# An antibody Fv against a Propionibacteriales response regulator

A phenylalanine juts from a short loop between helices in this target, a response regulator transcription factor from Propionibacteriales, possibly just one domain of it. The binder is an antibody Fv, numbered sequentially along each chain. Every structure and binding effect here is predicted by computation, not measured in a laboratory.

Target sequence: MSPRMVMRIMDEFRAAPKRRFGRSSPAADRLSPREWEIMNLLAAGRTTEETAAELFLSPTTVRVHVSTVLKKLRVKDRESALRVLRGE

Starting design: VH: DVQLKQSGSSLVQPSQSLSVTCTVSGFSLTSSNIHWVRQSPGKGLEWLGVINIYGNALYNAAFISRLSITKDNSKSQVFFKMNSLQARDTAIYYCARADPANKEGIYMDYWGQGTSVTVSS VL: DIQVTQTPSSLSASLGGKVTITCKTSQDLYKILAWYQHKPGKGPRLLIHYASTLEPGIPSRFSGSGSGRDYSFSISNLEPEDIATYYCLQDFDIPTFGGGTKLEIK

Predicted complex (target, then binder):
């Protein structure tokens, strides 16, 4: 694996530290790298449309990923998901 | 009147670089992504990478060490460069627009005519 | 990484007949899958997106279905112009084409 490829992946949105918003939980540990990328951008204040454009996805695809995160965390909405991932 | 026109065919020596220019019309590079795909005899269609409306690129991991995609919005041009070509890179290379109106996925709806690349060996 | 398994790799069928091609995936795509037709000398042509939505100008004898990890594509009333290689493409994450199905008409 080339150093450039590793650095790009790690620097963009798939670094291991980004998977650990606040405190870790078993449910949060089940988020995929893509789900973490999406949630990190949303936590930083990006809209769904901005997140989609940055991650090379459609808005519908972003919404599907968020819906999957909500199910994994057993929460009802995005704000609750962000609070859980922040350790709140 | 969406069109993607690619630079012509190439015969390339092993280890040399390939450069393909995709010139677009009928839409703006500031509102659409441009994907690169190749078709080889051994693997069929293979996705290589994409450049988004902001000029950032995402690459297939197998190609990231030798592939560069850039663009010039004012010239309506996307530039594909791949280094260190081998015989296995013999393929037809395509640029394609992702449909900006398709909210259900990013699907490639308009394609360039293709650039045939032969790596001698 | 999403694996896409497309079957069969080749097909031979009679004019007026029907063929079905499948793509199975390593994870749920939530219908974010497209079907493409590729003929020699031309760029690929998008036929179907979102698993089942026919593109404008594509004849209704082309159809797609499926959800989850299992997707199907069918052509009914086969015509000579349908000789091509067909591919599914998932775009739920980093795009991945299926291996392709080469269709011949006997």
């Amino acid at each position: 694996m080339s150093p450039r490829m590793v650095m790009r992946i790690m620097d963009e949105f798939r670094a291991a530290p980004k998977r650990r918003f606040g405190r870790s939980s078993p449910a949060a540990d089940r988020l995929s790298p893509r789900e973490w990328e999406i949630m990190n951008l949303l936590a930083a204040g990006r809209t769904t449309e901005e997140t989609a454009a940055e991650l090379f996805l459609s808005p519908t695809t972003v919404r599907v990923h968020v819906s999957t995160v909500l199910k994994k965390l057993r929460v009802k909405d995005r704000e609750s998901a962000l609070r859980v991932l922040r350790g709140e | 009147d969406v069109q993607l026109k690619q630079s012509g065919s190439s015969l390339v020596q092993p280890s040399q670089s390939l450069s393909v220019t995709c010139t677009v019309s009928g839409f703006s590079l500031t509102s659409s992504n441009i994907h690169w795909v190749r078709q080889s005899p051994g693997k069929g269609l293979e996705w290589l990478g994409v450049i988004n409306i902001y000029g950032n690129a995402l690459y297939n991991a197998a190609f990231i060490s030798r592939l560069s995609i850039t663009k010039d919005n004012s010239k309506s041009q996307v530039f594909f460069k791949m280094n260190s070509l081998q015989a296995r890179d013999t393929a037809i290379y395509y640029c394609a627009r992702a449909d900006p109106a398709n909210k259900e996925g990013i699907y490639m709806d308009y394609w360039g005519q293709g650039t045939s690349v032969t790596v001698s060996s | 990484d999403i694996q896409v398994t497309q079957t069969p790799s080749s097909l031979s069928a009679s004019l007026g007949g029907k063929v079905t091609i499948t793509c199975k995936t390593s994870q749920d795509l939530y219908k974010i899958l497209a079907w493409y037709q590729h003929k020699p000398g031309k760029g690929p042509r998008l036929l179907i997106h979102y698993a089942s939505t026919l593109e404008p100008g594509i004849p209704s004898r082309f159809s797609g279905s499926g959800s989850g990890r299992d997707y199907s594509f069918s052509i009914s009333n086969l015509e000579p112009e349908d000789i091509a290689t067909y591919y599914c493409l998932q775009d739920f994450d980093i795009p991945t084409f299926g291996g392709g199905t080469k269709l011949e008409i006997k």

At the start, the heavy chain's CDR-H2 surrounds that phenylalanine, target Phe56, while CDR-H3 runs along the target's loop to Thr60. The light chain meets target Thr61, Val64, His65 and Arg34, all in helices. Each round mutates the baseline, the best design so far, and its mutations are dropped unless stated otherwise.

## Round 1

Do heavy A57T and light D93G strengthen predicted binding?

Result: No, predicted binding gets much weaker. Light Asp93 in CDR-L3 forms a salt bridge with target Arg34, which glycine cannot make, while heavy Ala57 only grazes target Phe56. The lost charge pair is the likelier cause, though the variant cannot be placed reliably.

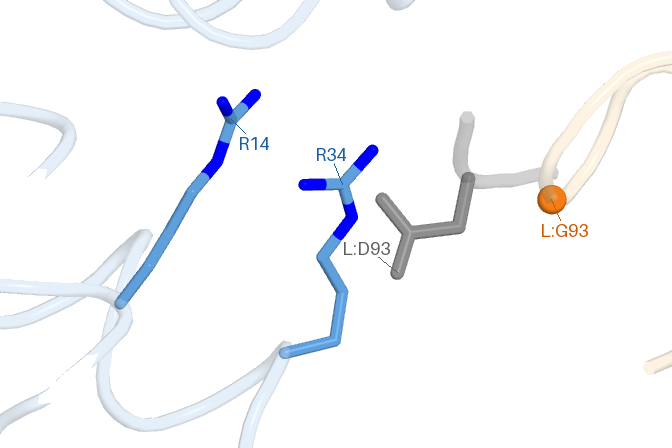
Light D93G near target Arg14 and Arg34, with the old side chain gray, the new one orange and target residues blue. Dashes in these pictures mark polar contacts in a single prediction; the text counts only contacts that most of the models share.

## Round 2

Is predicted binding better after heavy Y54N with light I32N and F92Y?

Result: It is predicted to be far worse, and no dependable complex emerges. In the baseline, heavy Tyr54 rests on target Ala53, light Ile32 on Thr61, and light Phe92 on Thr61, Val64 and His65. Each replacement is more polar, which may suit these close-packed contacts poorly.

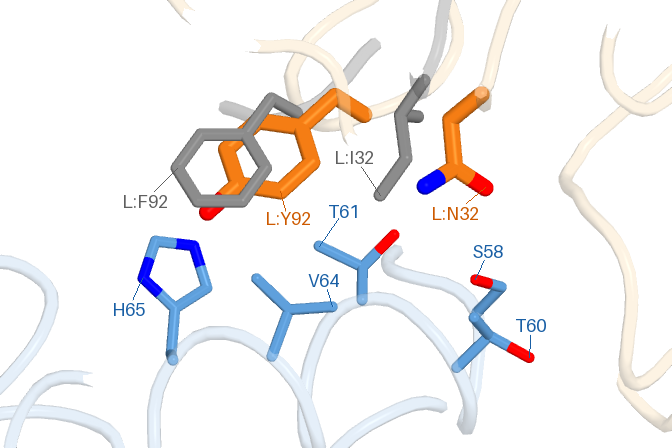
Light F92Y and I32N beside target Thr61, Val64 and His65.

## Round 3

Which is predicted to bind more tightly, the baseline or the variant with light I32R and D93E?

Result: The baseline is. Light Glu93 keeps the salt bridge to target Arg34 and adds a hydrogen bond to His65, but light Arg32 only skims Thr61, where isoleucine sat snugly. The binder shifts and, despite new bonds elsewhere, heavy Lys103 loses its backbone hydrogen bonds to target Thr60. Keeping the charge pair is apparently not enough.

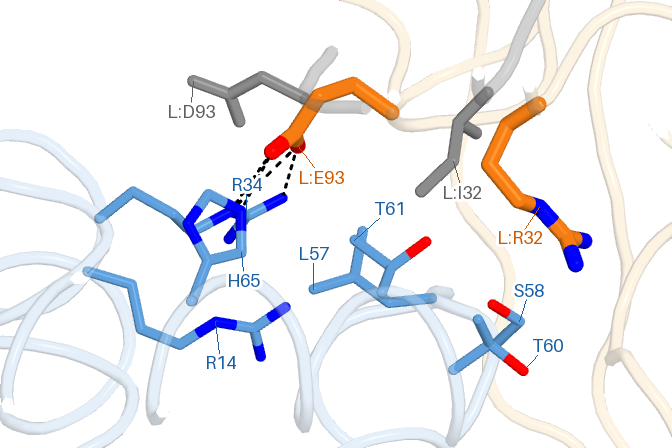
Light D93E and I32R with target Arg34, Thr60, Thr61 and His65.

## Round 4

Do heavy Y59D and G105S with light D93F hurt predicted binding?

Result: Yes, they are predicted to hurt it badly, leaving the arrangement uncertain. Light Phe93 has no charge to offer target Arg34. Heavy Gly105 bonds to target Ser58 through its backbone, and a side chain might disturb that fit. Heavy Tyr59 has no lasting contact to lose.

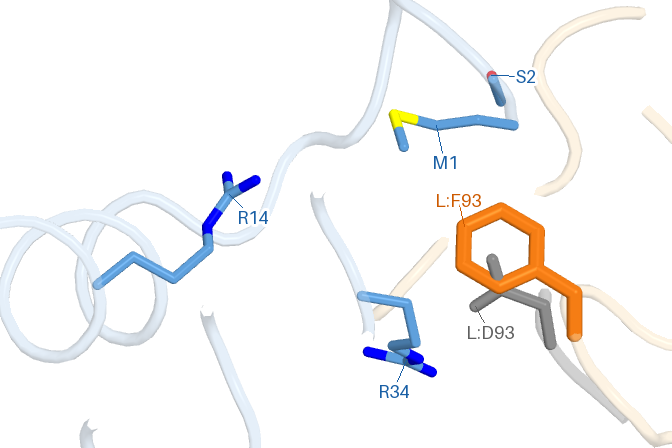
Light D93F near target Arg14 and Arg34.

## Round 5

In which direction does predicted binding move with heavy I53L, Y54E and N56H?

Result: Downward: predicted binding deteriorates. Heavy positions 53 and 56 stay at the fringe of the interface. Heavy Glu54, however, trades the ring's contact with target Ala53 for a negative charge near target Glu54, a likely repulsion. Heavy Lys103 also loses its backbone-to-backbone bond with target Thr60.

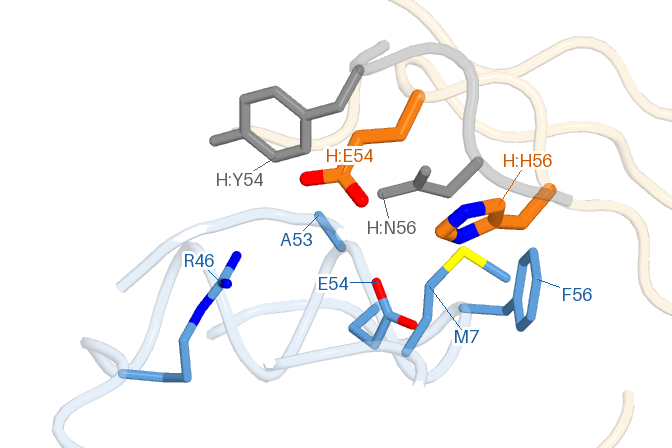
Heavy N56H and Y54E near target Ala53, Glu54 and Phe56.

## Round 6

Heavy N52F and E104L with light F92E: good idea or bad idea?

Result: Bad idea; predicted binding drops sharply, with no trustworthy placement. Heavy Asn52 hydrogen-bonds to the backbone of target Ala53, which a phenylalanine side chain cannot do. Light Glu92 would put a charge where a ring covers target Val64. Either could be costly, whereas heavy Glu104 has little contact to give up.

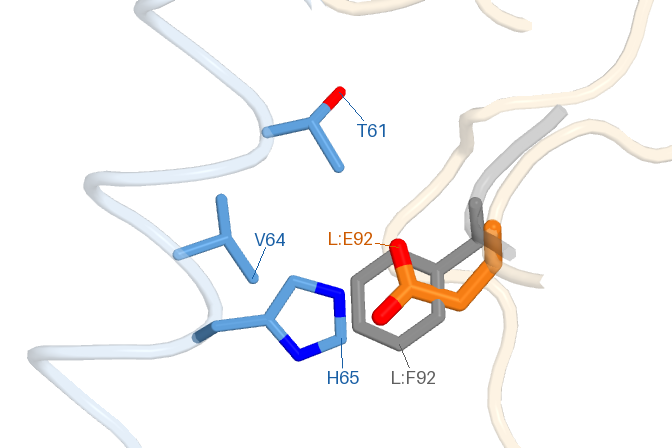
Light F92E, laid onto the earlier design's pose, beside target Thr61, Val64 and His65.

## Round 7

Do heavy P100I and A101R strengthen predicted binding?

Result: Yes, they strengthen it greatly in the prediction, and both enter the baseline. Neither CDR-H3 position holds a stable contact with the target before or after, so contacts do not explain the gain. Removing proline's backbone constraint may let the loop settle into a better shape.

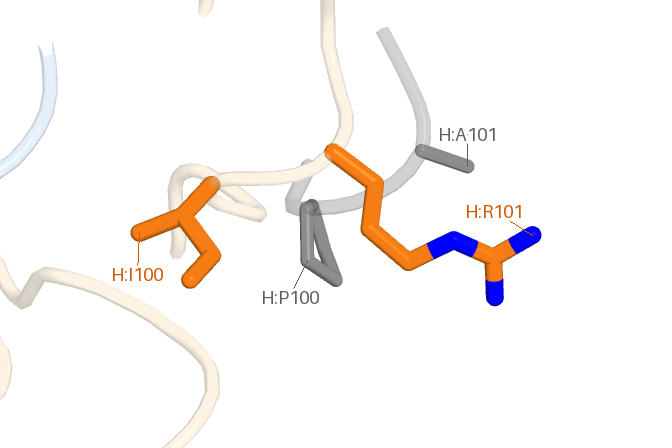
Heavy P100I and A101R, with the old binder laid onto the new pose and no target residue close enough to draw.

## Round 8

Is predicted binding better after heavy N102R and I106L with light D91S?

Result: Not better; it is predicted to be about the same. Although the binder moves, heavy Leu106 lies against target Leu57 and Ser58 just as isoleucine does, consistent with their similar size and nonpolar character. Heavy 102 and light 91 remain marginal contacts.

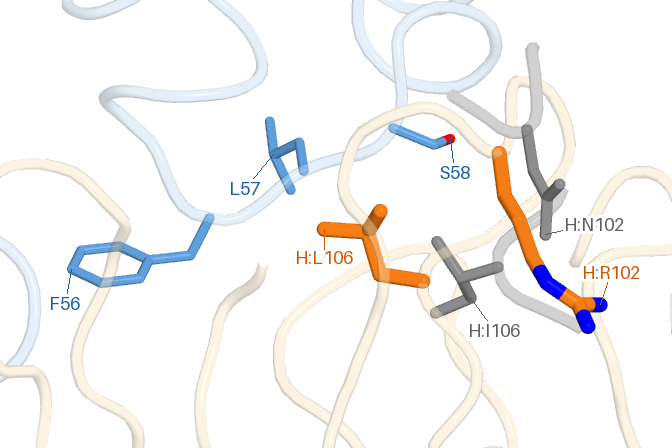
Heavy I106L and N102R near target Phe56, Leu57 and Ser58.

## Round 9

Which is predicted to bind more tightly, the baseline or the variant with heavy R101A and I106N?

Result: Neither; they look equivalent in the prediction. In a shifted complex, heavy Asn106 still touches target Leu57 and adds a hydrogen bond to the backbone of Phe56, perhaps offsetting its lost contact with Ser58. Restoring heavy Ala101 at no net cost hints that P100I drives the gain in round 7, although I106N could mask a loss.

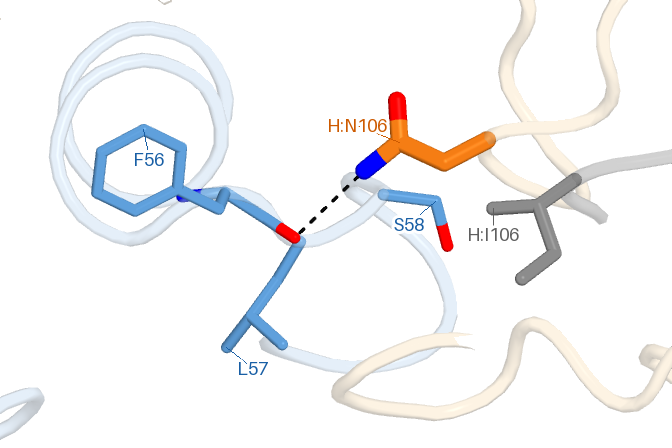
Heavy I106N beside target Phe56, Leu57 and Ser58.

## Round 10

Do heavy A98S and N102R with light D91S hurt predicted binding?

Result: No, they are predicted to help, and all three join the baseline. None makes a firm contact, but the binder repositions and heavy Lys103 comes to rest on target Pro59. N102R and D91S also appear in the neutral round 8, so the difference may lie in adding A98S, keeping heavy Ile106, or both.

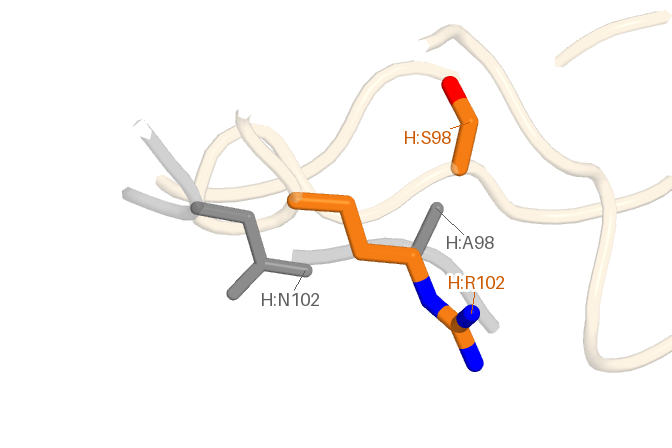
Heavy N102R and A98S, with no target residue close enough to draw.

## Round 11

In which direction does predicted binding move with heavy N52Y and light Y30P?

Result: Steeply downward in the prediction, with no convincing complex. Heavy Asn52 fits against target Phe56 while bonding to the backbone of Ala53, a spot where a ring may be too bulky, as in round 6. Proline also removes the light Tyr30 ring from target Val64 and could distort CDR-L1.

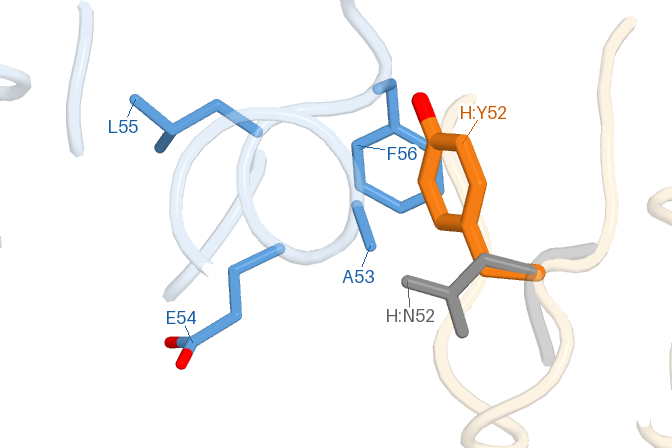
Heavy N52Y, laid onto the earlier design's pose, near target Ala53 and Phe56.

## Round 12

Heavy Y54W and G105Q: good idea or bad idea?

Result: Bad idea; predicted affinity falls a long way. Heavy Trp54 retains tyrosine's contacts with target Ala53 and Glu54. Heavy Gln105 reaches target Pro59, where glycine merely brushed Ser58. The binder is displaced: heavy Lys103 loses Pro59 and its backbone-to-backbone bond with Thr60, and heavy Asn52 loses its bond to Ala53. Added bulk at either position may be responsible.

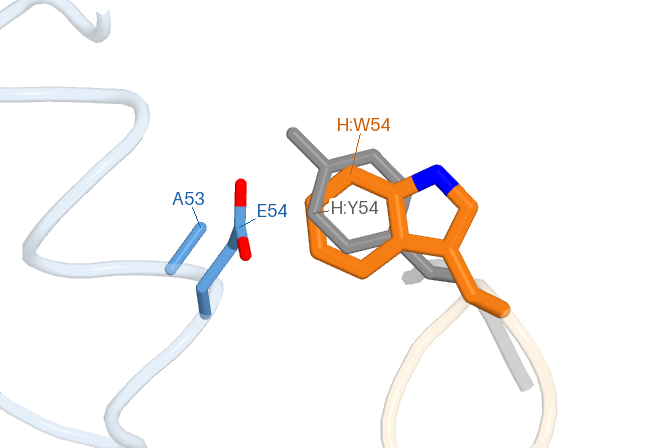
Heavy Y54W beside target Ala53 and Glu54.

## Round 13

Do heavy V50M, L58M and E104R strengthen predicted binding?

Result: No, predicted binding is far weaker, and the variant finds no reliable fit. Heavy Val50 and Leu58 cradle target Phe56. Methionine is also nonpolar, but longer and more flexible, so shape may matter here. The charge reversal at heavy 104, near target Ser58 and Thr60, could contribute too.

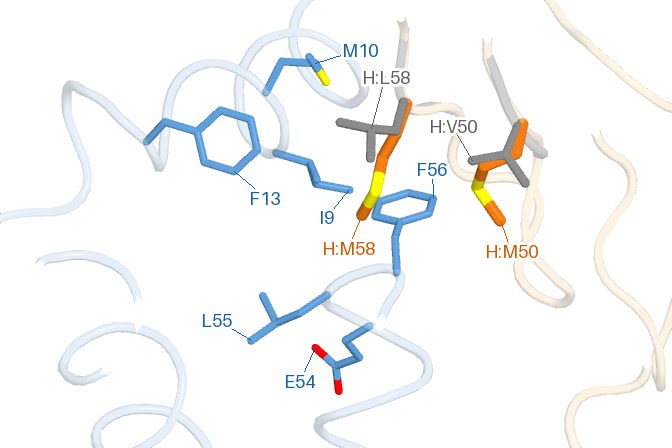
Heavy L58M and V50M, laid onto the earlier design's pose, around target Phe56.

## Round 14

Is predicted binding better after heavy E104G with light F92Y and D93G?

Result: It is predicted to be much worse. Light Tyr92 keeps the ring's packing and hydrogen-bonds to target His65, though the backbone bond to Thr61 goes. Heavy Gly104 gains a backbone bond to target Thr60. These gains seem too small to offset the loss of light Asp93's salt bridge to Arg34 and a shift that loosens heavy Lys103 from Pro59 and Thr60.

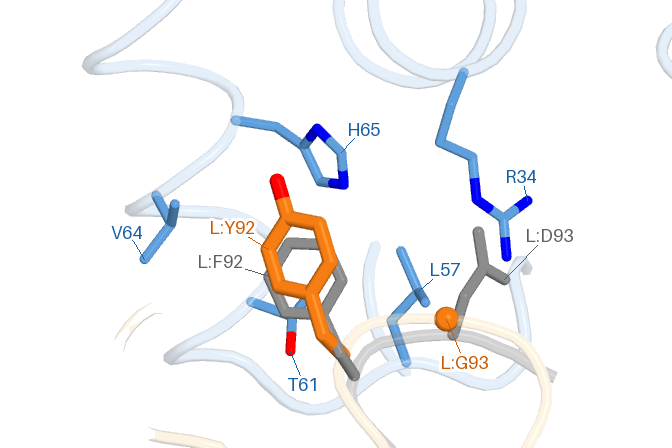
Light F92Y and D93G with target Arg34, Thr61, Val64 and His65.

## Round 15

Which is predicted to bind more tightly, the baseline or the variant with heavy L58S, Y59W and G105R?

Result: The baseline, by a wide predicted margin. Heavy Ser58 still meets target Phe56, but offers less nonpolar surface, and heavy Trp59 stays clear of the target. Heavy Arg105 reaches target Glu49, while heavy Lys103 loses its hold on Pro59 and Thr60. As in round 12, a side chain at heavy 105 may push CDR-H3 out of place.

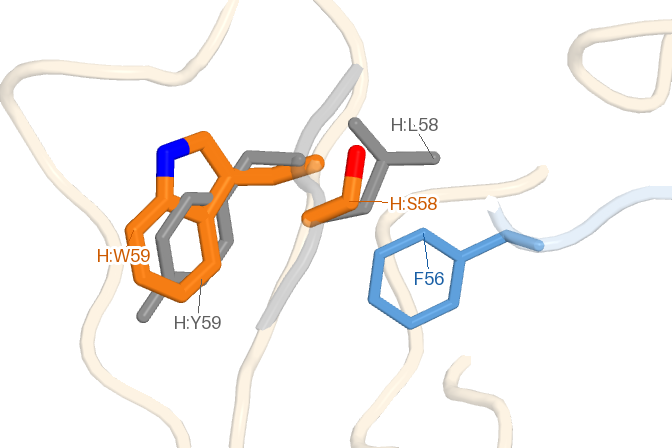
Heavy L58S and Y59W near target Phe56, with the old binder laid onto the new pose.

## Round 16

Do heavy Y54K and L58Y with light E55Q hurt predicted binding?

Result: Yes, severely in the prediction. Heavy Lys54 abandons target Ala53 and Glu54, despite a charge that could suit the latter. Heavy Tyr58 spreads beyond target Phe56 to Met10, Arg14, Glu54 and Leu55, while light 55 stays out of contact. The binder resettles, parting heavy Asn52 from Phe56 and loosening heavy Lys103. New contacts apparently do not compensate for the original fit.

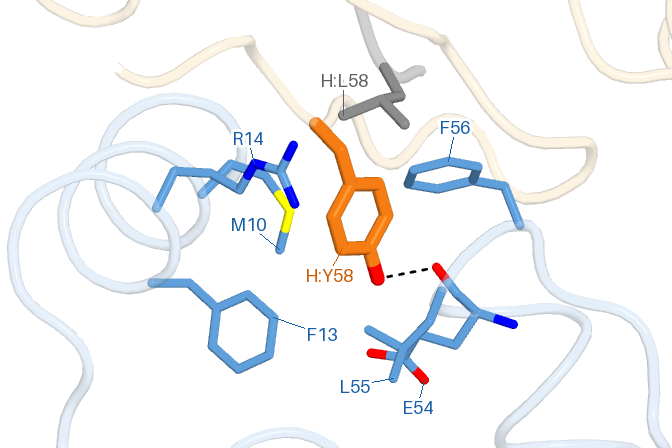
Heavy L58Y among target Met10, Arg14, Glu54, Leu55 and Phe56.

## Round 17

In which direction does predicted binding move with heavy Y54E and light I32F?

Result: Downward: predicted binding weakens. Heavy Glu54 gives up tyrosine's contacts, and light Phe32 keeps target Thr60 but loses Thr61. The light chain gains contacts with target Phe56 and Leu57, yet heavy Lys103 again loosens. With both acidic and basic replacements faring poorly at heavy 54, lost packing may matter more than charge.

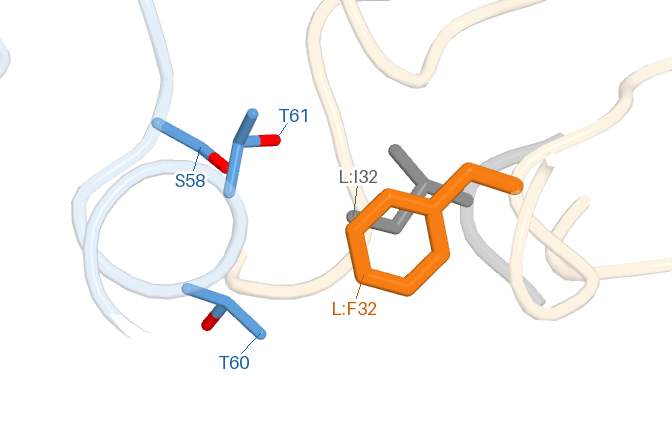
Light I32F beside target Ser58, Thr60 and Thr61.

## Round 18

Heavy G105N and light F92I: good idea or bad idea?

Result: Bad idea; predicted binding drops steeply, and the placement is uncertain. Isoleucine is nonpolar but lacks the broad face that light Phe92 lays across target Thr61, Val64 and His65. Heavy Asn105 may also crowd the loop near target Ser58. Their effects cannot be separated.

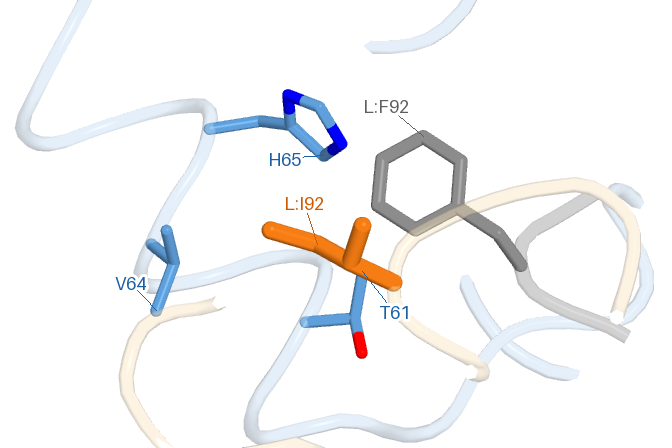
Light F92I beside target Thr61, Val64 and His65.

## The final design

The best design comes from round 10 and carries heavy A98S, P100I, A101R and N102R with light D91S. Its interface is modelled with confidence, and it is predicted to bind far better than the start.

Final design: VH: DVQLKQSGSSLVQPSQSLSVTCTVSGFSLTSSNIHWVRQSPGKGLEWLGVINIYGNALYNAAFISRLSITKDNSKSQVFFKMNSLQARDTAIYYCARSDIRRKEGIYMDYWGQGTSVTVSS VL: DIQVTQTPSSLSASLGGKVTITCKTSQDLYKILAWYQHKPGKGPRLLIHYASTLEPGIPSRFSGSGSGRDYSFSISNLEPEDIATYYCLQSFDIPTFGGGTKLEIK

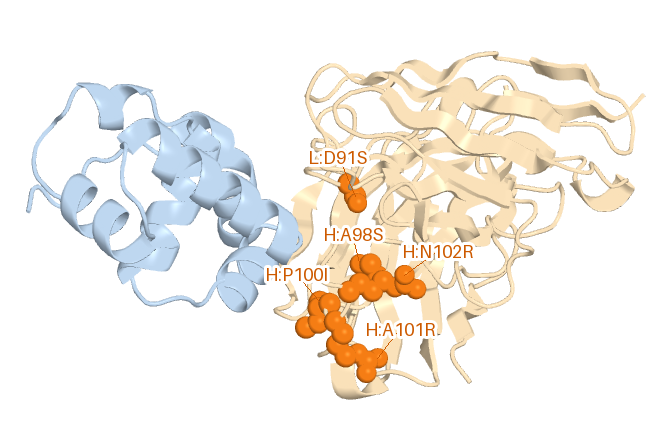
The whole final complex, with the target pale blue, the binder pale orange and side chains that differ from the start as orange spheres.

## What this target wants

Around target Phe56, the predictions favor branched nonpolar side chains at heavy Val50 and Leu58, with a compact hydrogen-bonding Asn52. Heavy Tyr54 covers the neighboring Ala53 and Glu54.

Along target Leu57 to Thr60, they favor a CDR-H3 that keeps heavy Lys103's backbone bonded to Thr60, with glycine at heavy 105. Heavy 106 appears to tolerate isoleucine, leucine or asparagine. The predicted gains come from positions with little direct contact, perhaps through loop shape.

On the light chain, they favor Ile32 against target Thr60 and Thr61, aromatic Tyr30 and Phe92 around Val64, and acidic Asp93 opposite Arg34.

The predictions disfavor rings at heavy 52, charges at heavy 54, any tested side chain at heavy 105, and loss of the acid at light 93. Because mutations always come in groups, each of these preferences is an inference.